# Designing a nanobody for a Desulfitobacteriaceae protein

How does a protein loop fit a surface that mixes oily side chains, negative charges and exposed backbone, each with different chemical needs? That is the problem posed by this site on a putative transcriptional regulator from Desulfitobacteriaceae. Structures and changes in binding are all computed here, and none is confirmed by measurement.

Target sequence, possibly a single domain: MLIEIDMHSSIPIYKQLKTAIVSGILSGELHEGDNLPSIRQLASDLGINLHTVRKVYEMLCDEGYIKIHRSKGAEICSPPKLNKEDLSVFEKLLLPIVIELRARDIGEERFAALMKDLWEKSIEGGNHHE

Starting nanobody: DVQLVESGGGLVQPGGSLRLSCAASGDVSRITETGWYRQAPGKQRELVATITNGGTLKYADSVKGRFTISRDNAKNTVYLQMNSLRPEDTAVYYCNAAHDTRWGLRLLYWGQGTLVTVSS

Structure prediction before any mutation:
Amino acid sequence: MLIEIDMHSSIPIYKQLKTAIVSGILSGELHEGDNLPSIRQLASDLGINLHTVRKVYEMLCDEGYIKIHRSKGAEICSPPKLNKEDLSVFEKLLLPIVIELRARDIGEERFAALMKDLWEKSIEGGNHHE
Amino acid sequence: DVQLVESGGGLVQPGGSLRLSCAASGDVSRITETGWYRQAPGKQRELVATITNGGTLKYADSVKGRFTISRDNAKNTVYLQMNSLRPEDTAVYYCNAAHDTRWGLRLLYWGQGTLVTVSS
């Protein structure tokens, strides 16, 4: 079992599913050239809305993680290396979070520890088998 | 889609008993494990007991010997019999069901919870 999707969570299912797929790529459980199911197959397998799966596949395609084939589903790609524009997008997403943490007095040492913990959790989310 | 409805919570004296029920509806054939978790005020949600569709049971140490989880497959209902209740068992009790998909993704479904209060 790689990643749990909490159907009751305040985090939208599409965000959870996207993270699950990217985590599979990071862990090596999903390899470049592997085929993901079609949008219809995955929606049926998971029992979730077709539009949710379509949104996830479109986001993954736009971000370079997959190529979408008309009737065969999606193919895993090697994502492009992080460039300055990509990093700037991630910085903009992170900055509001960092501001709130600092306003609540997280402190630099606790912030660094949080980041290290999240780094380690990203590896654990990719593979539960030993 | 899976829906879980808990019932059976209430106010009970220390040493008393309650039986919680969790009725599952929807696509219940995909469920591989059902269980009970609880959350006391100011605490994290913690495992109480689980039962797999194969019948394997698991209990938290704090409830072993006092709580019993069981399943009625004909009714798609899982029960938690709680005996010898203590004030520290006071919490909102949540039913949880898991669906293990063929991709190694585990879909979790939660009920809305039922309050158990153990007080004189």
């Amino acid at each position: 079992m790689l990643i749990e999707i909490d159907m009751h969570s305040s985090i939208p299912i599409y965000k959870q599913l996207k993270t699950a797929i990217v985590s599979g790529i990071l862990s090596g459980e999903l390899h470049e050239g592997d085929n993901l199911p079609s949008i219809r197959q995955l929606a049926s397998d998971l029992g979730i809305n077709l539009h949710t799966v379509r949104k996830v596949y479109e986001m993954l395609c736009d971000e370079g993680y997959i190529k979408i084939h008309r009737s065969k589903g999606a193919e895993i790609c090697s994502p492009p290396k992080l460039n300055k524009e990509d990093l700037s997008v991630f910085e903009k997403l992170l900055l509001p979070i960092v501001i709130e943490l600092r306003a609540r007095d997280i402190g630099e040492e606790r912030f660094a520890a949080l980041m290290k913990d999240l780094w380690e959790k990203s590896i654990e989310g990719g593979n539960h088998h030993e | 889609d899976v829906q879980l409805v808990e019932s059976g919570g209430g106010l009970v004296q220390p040493g008393g008993s309650l039986r919680l029920s969790c009725a599952a509806s929807g696509d219940v054939s995909r469920i591989t494990e059902t269980g009970w978790y609880r959350q006391a005020p100011g605490k994290q949600r913690e495992l109480v007991a689980t039962i797999t569709n194969g019948g394997t049971l698991k209990y938290a140490d704090s409830v072993k010997g006092r709580f019993t989880i069981s399943r009625d497959n004909a009714k798609n209902t899982v029960y938690l019999q709680m005996n010898s209740l203590r004030p520290e068992d006071t919490a909102v009790y949540y039913c949880n069901a898991a669906h293990d998909t063929r991709w190694g993704l585990r879909l979790l479904y939660w009920g809305q919870g039922t309050l158990v209060t153990v007080s004189s």

Numbering is sequential along each chain, rather than following an antibody scheme. The nanobody meets the target mainly through its CDR3 loop. Every substitution is in the nanobody, and each trial modifies the best design so far, called the reference.

## Trial 1: Arg30→Thr

Q: Arg30, in CDR1, hydrogen-bonds to the backbone of target Ser44 and Asp45. Is predicted binding gained or reduced with Arg30→Thr?

A: Neither; it's about unchanged. Threonine makes no lasting contact, while binder Tyr109 picks up target His8. Those hydrogen bonds seem dispensable here, but the starting design remains the reference.

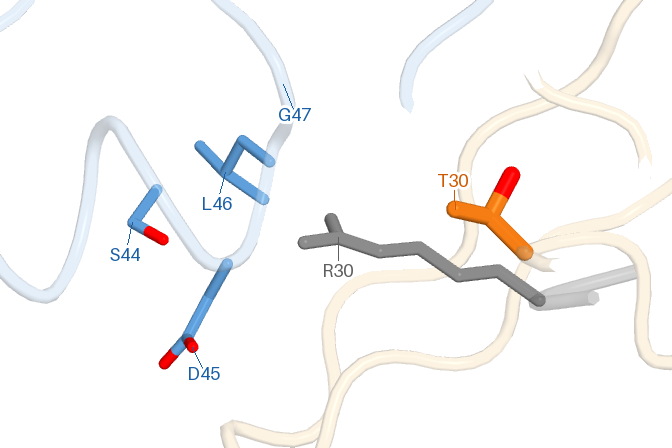
Arg30→Thr near target Ser44 and Asp45, with the old side chain gray, the new one orange and target residues blue. Throughout, dashed lines are the polar contacts of just the one model drawn; the text counts only contacts that most of the models share.

## Trial 2: Leu105→His/Leu108→Thr/Tyr109→Gln

Q: In CDR3, Leu105 touches target Ile3 and Leu46, Leu108 lies along target Glu4, Ile5 and Met7, and Tyr109 meets that same methionine. Does Leu105→His/Leu108→Thr/Tyr109→Gln enhance predicted binding?

A: No, it is greatly diminished, and no reliable complex emerges. Losing nonpolar surface is a plausible cause, though no single substitution can be blamed.

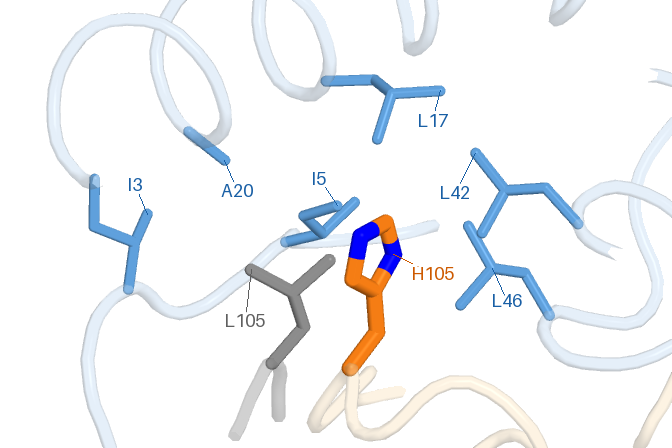
Leu105→His, overlaid on the reference pose, near target Ile3, Ile5 and Leu46.

## Trial 3: Thr56→Ile/Ala98→Gly/His99→Ile

Q: Thr56 in CDR2 and Ala98 in CDR3 make no steady contact, and His99 only grazes target Asp45. Is Thr56→Ile/Ala98→Gly/His99→Ile predicted to be a poorer binder than the reference?

A: No, a better one, and it becomes the reference. The contacts don't explain why: none of the new residues holds the target, and the links from binder Arg30 to target Ser44 and binder Arg106 to target Glu4 lose their polar bonds.

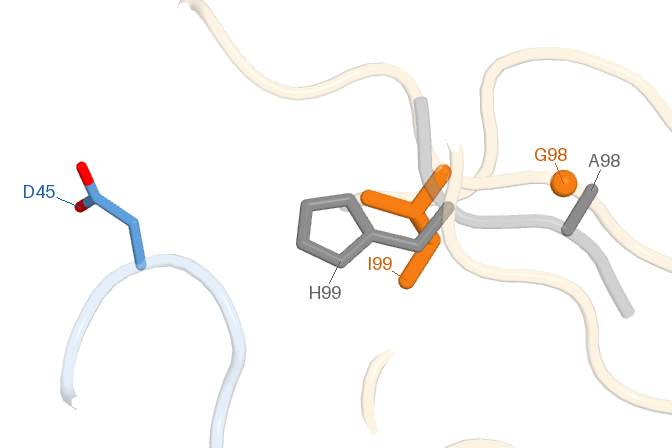
His99→Ile and Ala98→Gly near target Asp45.

## Trial 4: Ser29→Gly/Gly98→Ala/Ile99→His

Q: Ser29 in CDR1, Gly98 and Ile99 all lack steady target contacts. Does Ser29→Gly/Gly98→Ala/Ile99→His undermine what the reference does well?

A: Yes, predicted binding falls. His99 brushes target Asp45 again, and binder framework residue Trp110 releases target Asp6 and His8. Positions 98 and 99 may shape the loop, but the accompanying Ser29→Gly prevents a clean conclusion.

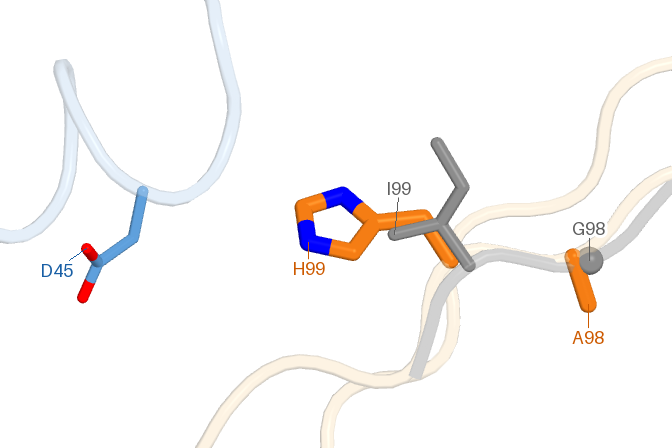
Ile99→His and Gly98→Ala near target Asp45.

## Trial 5: Arg102→Asn

Q: Arg102, in CDR3, forms a salt bridge with target Asp45. Is predicted binding gained or reduced with Arg102→Asn?

A: Neither, so the reference stands. Asn102 rests against that aspartate and hydrogen-bonds to it, which may compensate for the lost charge pair.

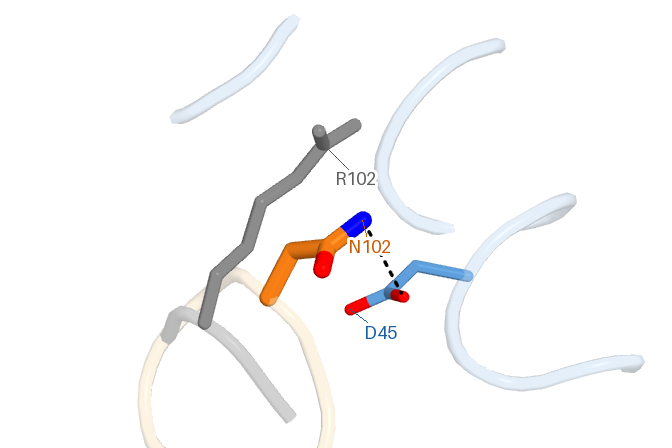
Arg102→Asn beside target Asp45.

## Trial 6: Asp100→Glu/Trp103→Val/Tyr109→Trp

Q: In CDR3, Asp100 has no steady partner, Trp103 touches target Pro37, Leu42 and Asp45, and Tyr109 touches target Met7 and His8. Does Asp100→Glu/Trp103→Val/Tyr109→Trp enhance predicted binding?

A: No, it drops sharply, with no dependable placement on the target. Valine cannot cover what tryptophan's broad ring does, but the other substitutions may also contribute.

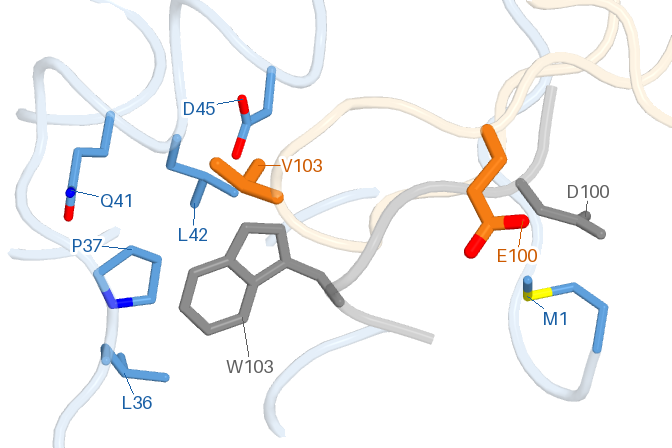
Trp103→Val and Asp100→Glu, overlaid on the reference pose, near target Pro37, Leu42 and Asp45.

## Trial 7: Gly104→Phe

Q: Gly104, in CDR3, only skims target Met1, Leu2 and Ile3. Is the Gly104→Phe variant expected to be a poorer binder?

A: No, a better one, and it is the new reference. Phe104 makes a backbone hydrogen bond with target Ile3 and nestles among Ile3, Ala20, Gly24, Glu29 and Leu30. Its ring probably fills a largely nonpolar hollow that glycine leaves empty. Binder Asp100 also reaches target Leu2.

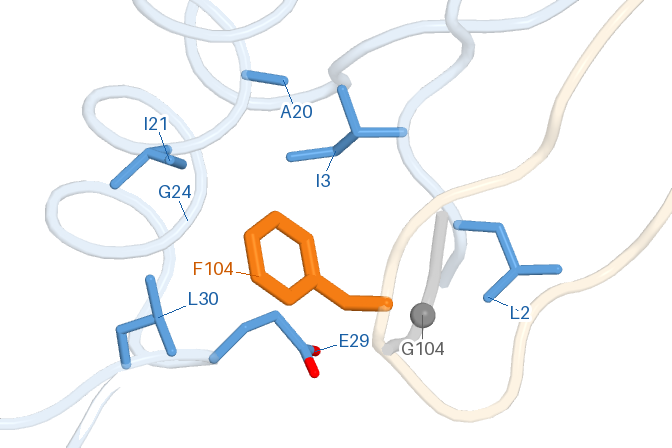
Gly104→Phe among target Ile3, Ala20, Gly24, Glu29 and Leu30.

## Trial 8: Leu105→Arg

Q: Leu105 rests against target Leu46. Does Leu105→Arg undermine the reference's predicted binding?

A: Yes, severely, and the complex cannot be modelled with confidence. Burying a long, charged side chain in oily surroundings is probably costly.

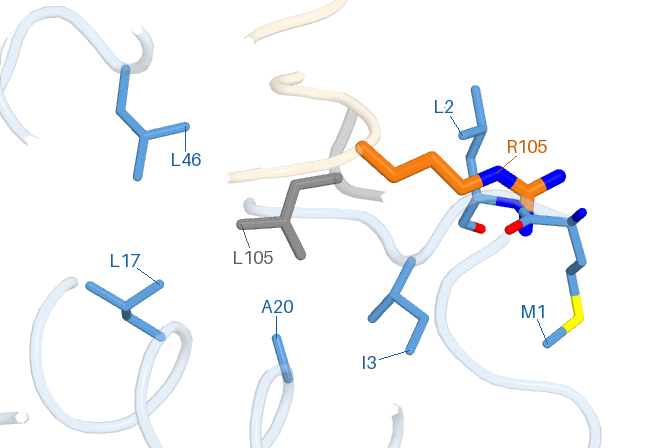
Leu105→Arg, overlaid on the reference pose, near target Ile3, Leu17 and Leu46.

## Trial 9: Leu105→Trp

Q: At the same contact with target Leu46, is predicted binding gained or reduced with Leu105→Trp?

A: Greatly reduced. Tryptophan reaches target Ile3, Ile5, Leu17, Leu42 and Leu46, but binder Trp103 loses Leu42. The bulky ring may crowd its neighbour, so touching more need not mean fitting better.

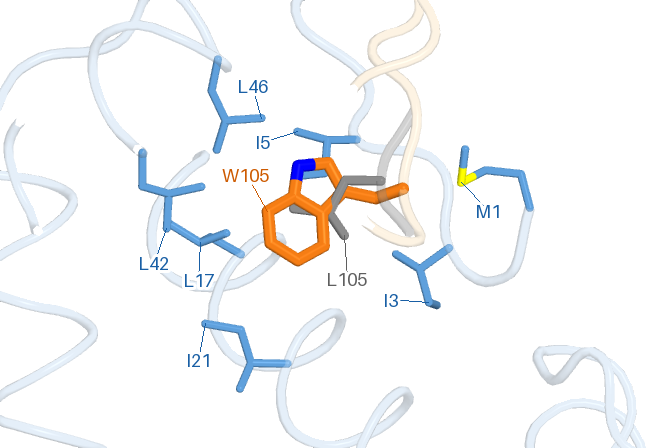
Leu105→Trp among target Ile3, Ile5, Leu17, Leu42 and Leu46.

## Trial 10: Trp103→Lys

Q: Trp103 lies against target Pro37 and Leu42. Does Trp103→Lys enhance predicted binding?

A: No, it is much diminished. Lysine merely grazes target Leu2, and the nanobody shifts, with its Phe104 leaving target Ala20 and meeting Pro37. The tryptophan likely anchors the loop in a way a flexible, charged chain cannot.

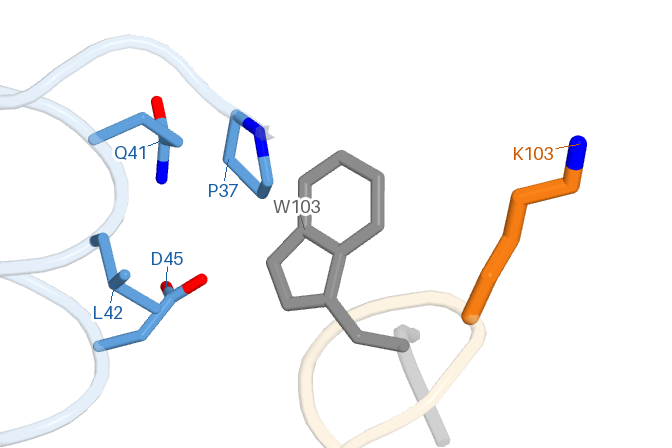
Trp103→Lys near target Pro37, Leu42 and Asp45.

## Trial 11: Leu107→Phe

Q: Leu107, in CDR3, sits among target Ile5, Met7 and Leu46. Is Leu107→Phe predicted to give a poorer binder?

A: Yes, far poorer. Phenylalanine touches the same residues, so contacts alone offer no explanation. A flat, rigid ring may fit less well than branched leucine.

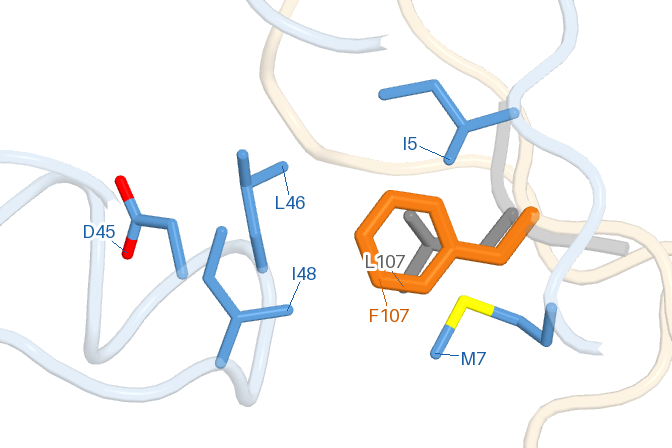
Leu107→Phe among target Ile5, Met7 and Leu46.

## Trial 12: Arg102→Asn

Q: Arg102 still pairs with target Asp45, but the reference now carries Phe104. Does Arg102→Asn undermine its predicted binding?

A: No, it builds on it and becomes the reference. Asn102 touches target Asp45 and hydrogen-bonds to it through the backbone, while binder Arg30 takes over the salt bridge. That handover, not seen when this substitution was neutral in trial 5, may explain the difference.

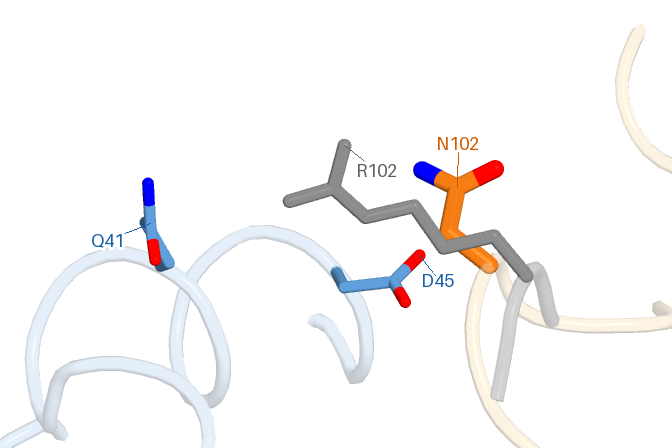
Arg102→Asn near target Gln41 and Asp45.

## Trial 13: Phe104→Glu

Q: Phe104 occupies the hollow lined by target Ile3, Ala20, Gly24, Glu29 and Leu30. Is predicted binding gained or reduced with Phe104→Glu?

A: Sharply reduced. Glutamate hydrogen-bonds to the backbone of target Met1 and keeps the Ile3 backbone bond, but abandons the packing and approaches negatively charged Glu29. Lost burial and repulsion probably both hurt.

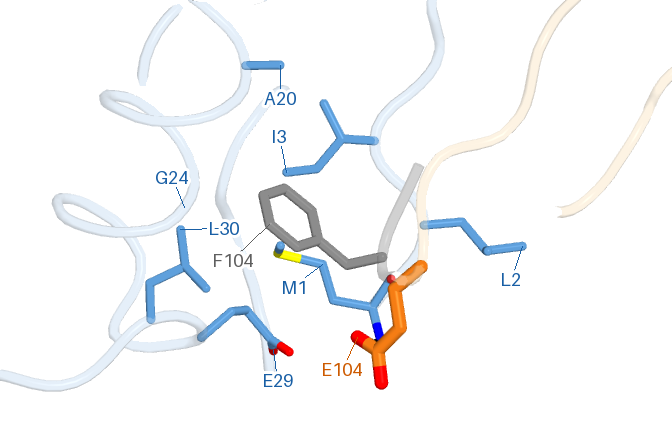
Phe104→Glu near target Met1, Ile3 and Glu29.

## Trial 14: Arg106→Ser

Q: Arg106, in CDR3, touches target Leu2 and Glu4 and pairs its backbone with Ile3 and Ile5. Does Arg106→Ser enhance predicted binding?

A: No, it is greatly diminished. The backbone bonds survive, but serine misses target Glu4, and binder Leu107 and Leu108 lose packing against target Ile5 and Glu4, respectively. Arginine's long side chain may steady this whole stretch.

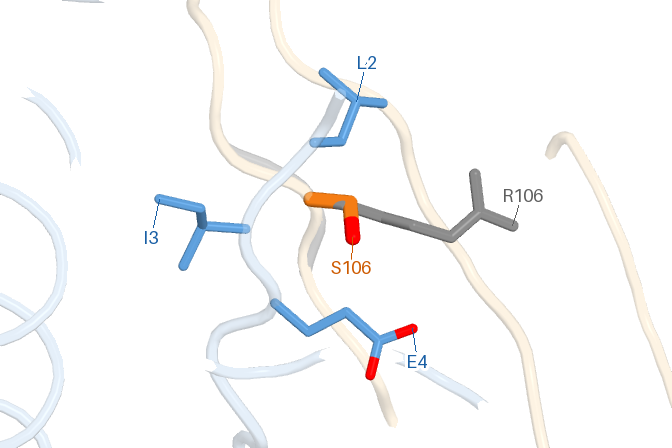
Arg106→Ser beside target Leu2, Ile3 and Glu4.

## Trial 15: Asp100→Thr

Q: Asp100 leans against target Leu2. Is the Asp100→Thr variant expected to be a poorer binder?

A: Yes, much poorer. Threonine keeps that contact, and binder Arg106 gains a salt bridge to target Glu4. However, binder Arg30 and Asn102 lose bonds to target Asp45, and binder Thr101 leaves target Leu46. Aspartate may help organize the loop.

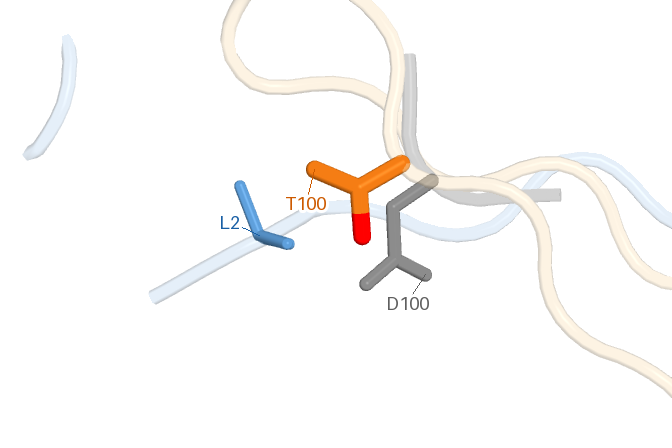
Asp100→Thr beside target Leu2.

## Trial 16: Leu108→Pro

Q: Leu108 covers target Glu4 and makes backbone hydrogen bonds with Ile5 and Met7. Does Leu108→Pro undermine the reference's predicted binding?

A: Yes, badly, leaving no trustworthy bound structure. Proline lacks a backbone NH and restricts the chain's shape, which probably disrupts the strand pairing.

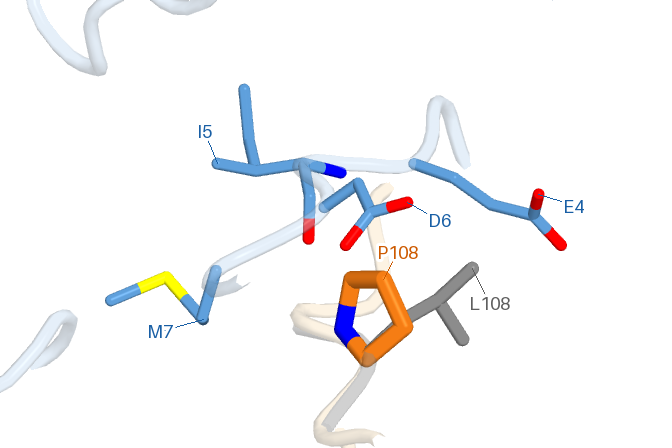
Leu108→Pro, overlaid on the reference pose, along target Glu4 to Met7.

## Trial 17: Leu108→Glu

Q: At that same position over target Glu4, is predicted binding gained or reduced with Leu108→Glu?

A: Much reduced. Glutamate keeps the backbone pairing and reaches target His129, but likely repels Glu4. Binder Trp110 also trades its usual hold on target Asp6 and His8 for a backbone hydrogen bond to His8.

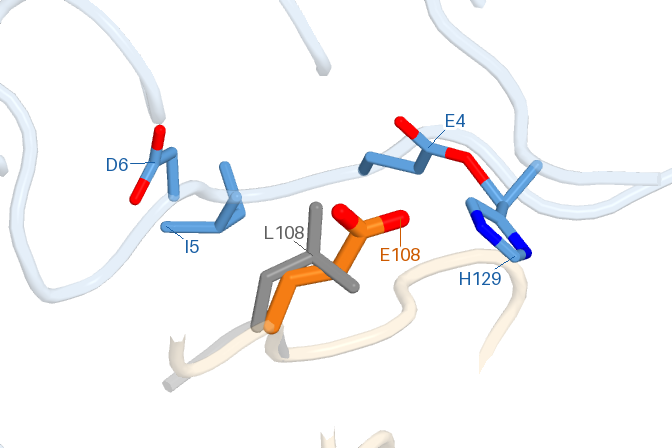
Leu108→Glu near target Glu4 and His129.

## Trial 18: Leu108→Tyr

Q: Does Leu108→Tyr, again over target Glu4, enhance predicted binding?

A: No, it falls steeply. Tyrosine preserves the backbone pairing and hydrogen-bonds to target Glu4 and His129, yet binder Arg30 and Asn102 lose bonds to target Asp45, and binder Asp100 leaves target Leu2. The ring may displace the loop, suggesting that shape matters here as well as charge.

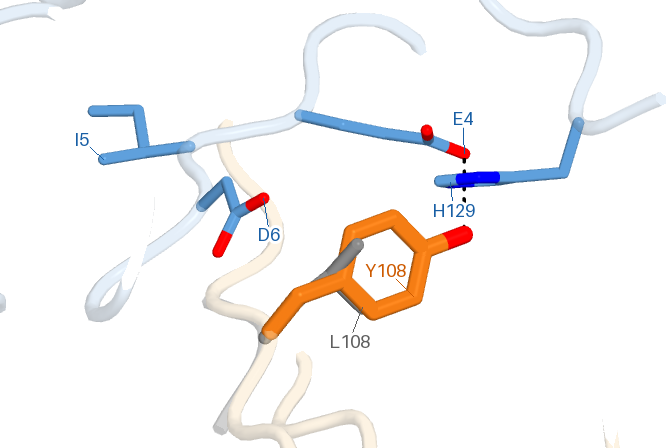
Leu108→Tyr near target Glu4 and His129.

## What this target wants

The best design comes from trial 12 and carries Thr56→Ile/Ala98→Gly/His99→Ile/Arg102→Asn/Gly104→Phe. It is predicted to bind far better than the start, with a confidently modelled interface.

Final nanobody: DVQLVESGGGLVQPGGSLRLSCAASGDVSRITETGWYRQAPGKQRELVATITNGGILKYADSVKGRFTISRDNAKNTVYLQMNSLRPEDTAVYYCNAGIDTNWFLRLLYWGQGTLVTVSS

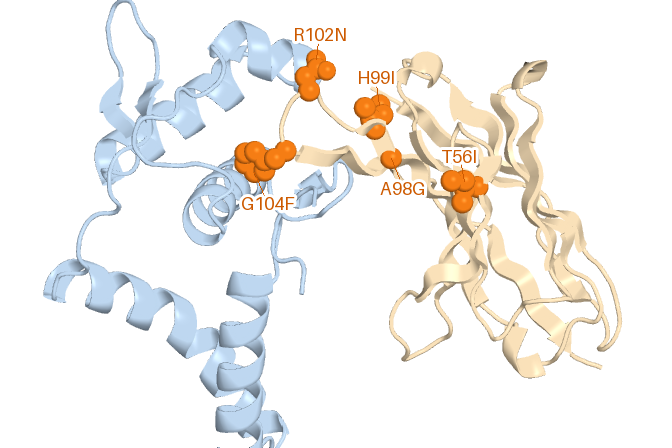
The final complex, with the target pale blue, the nanobody pale orange and side chains that differ from the start as orange spheres.

The predictions favor a CDR3 whose backbone, at positions 104, 106 and 108, pairs with target Ile3, Ile5 and Met7. They also favor large aromatics at the loop's tip: Trp103 against target Ile21, Leu30, Leu36, Pro37 and Leu42, and Phe104 beside target Ala20 and Gly24. Leucine is preferred at binder positions 105 and 107, against target Leu46, and at 108, over target Glu4. Binder Tyr109 and Trp110 complete the interface around target His8.

Among the binder's polar residues, the predictions favor long Arg106 beside target Glu4, Asp100 within the loop and, with Phe104 present, compact Asn102 sharing target Asp45 with Arg30. Ile56, Gly98 and Ile99 are supported only as a group.

They argue against charges at 103, 104, 105 or 108, proline in the paired strand, and aromatic rings in place of those leucines, even when the larger residue makes more contacts.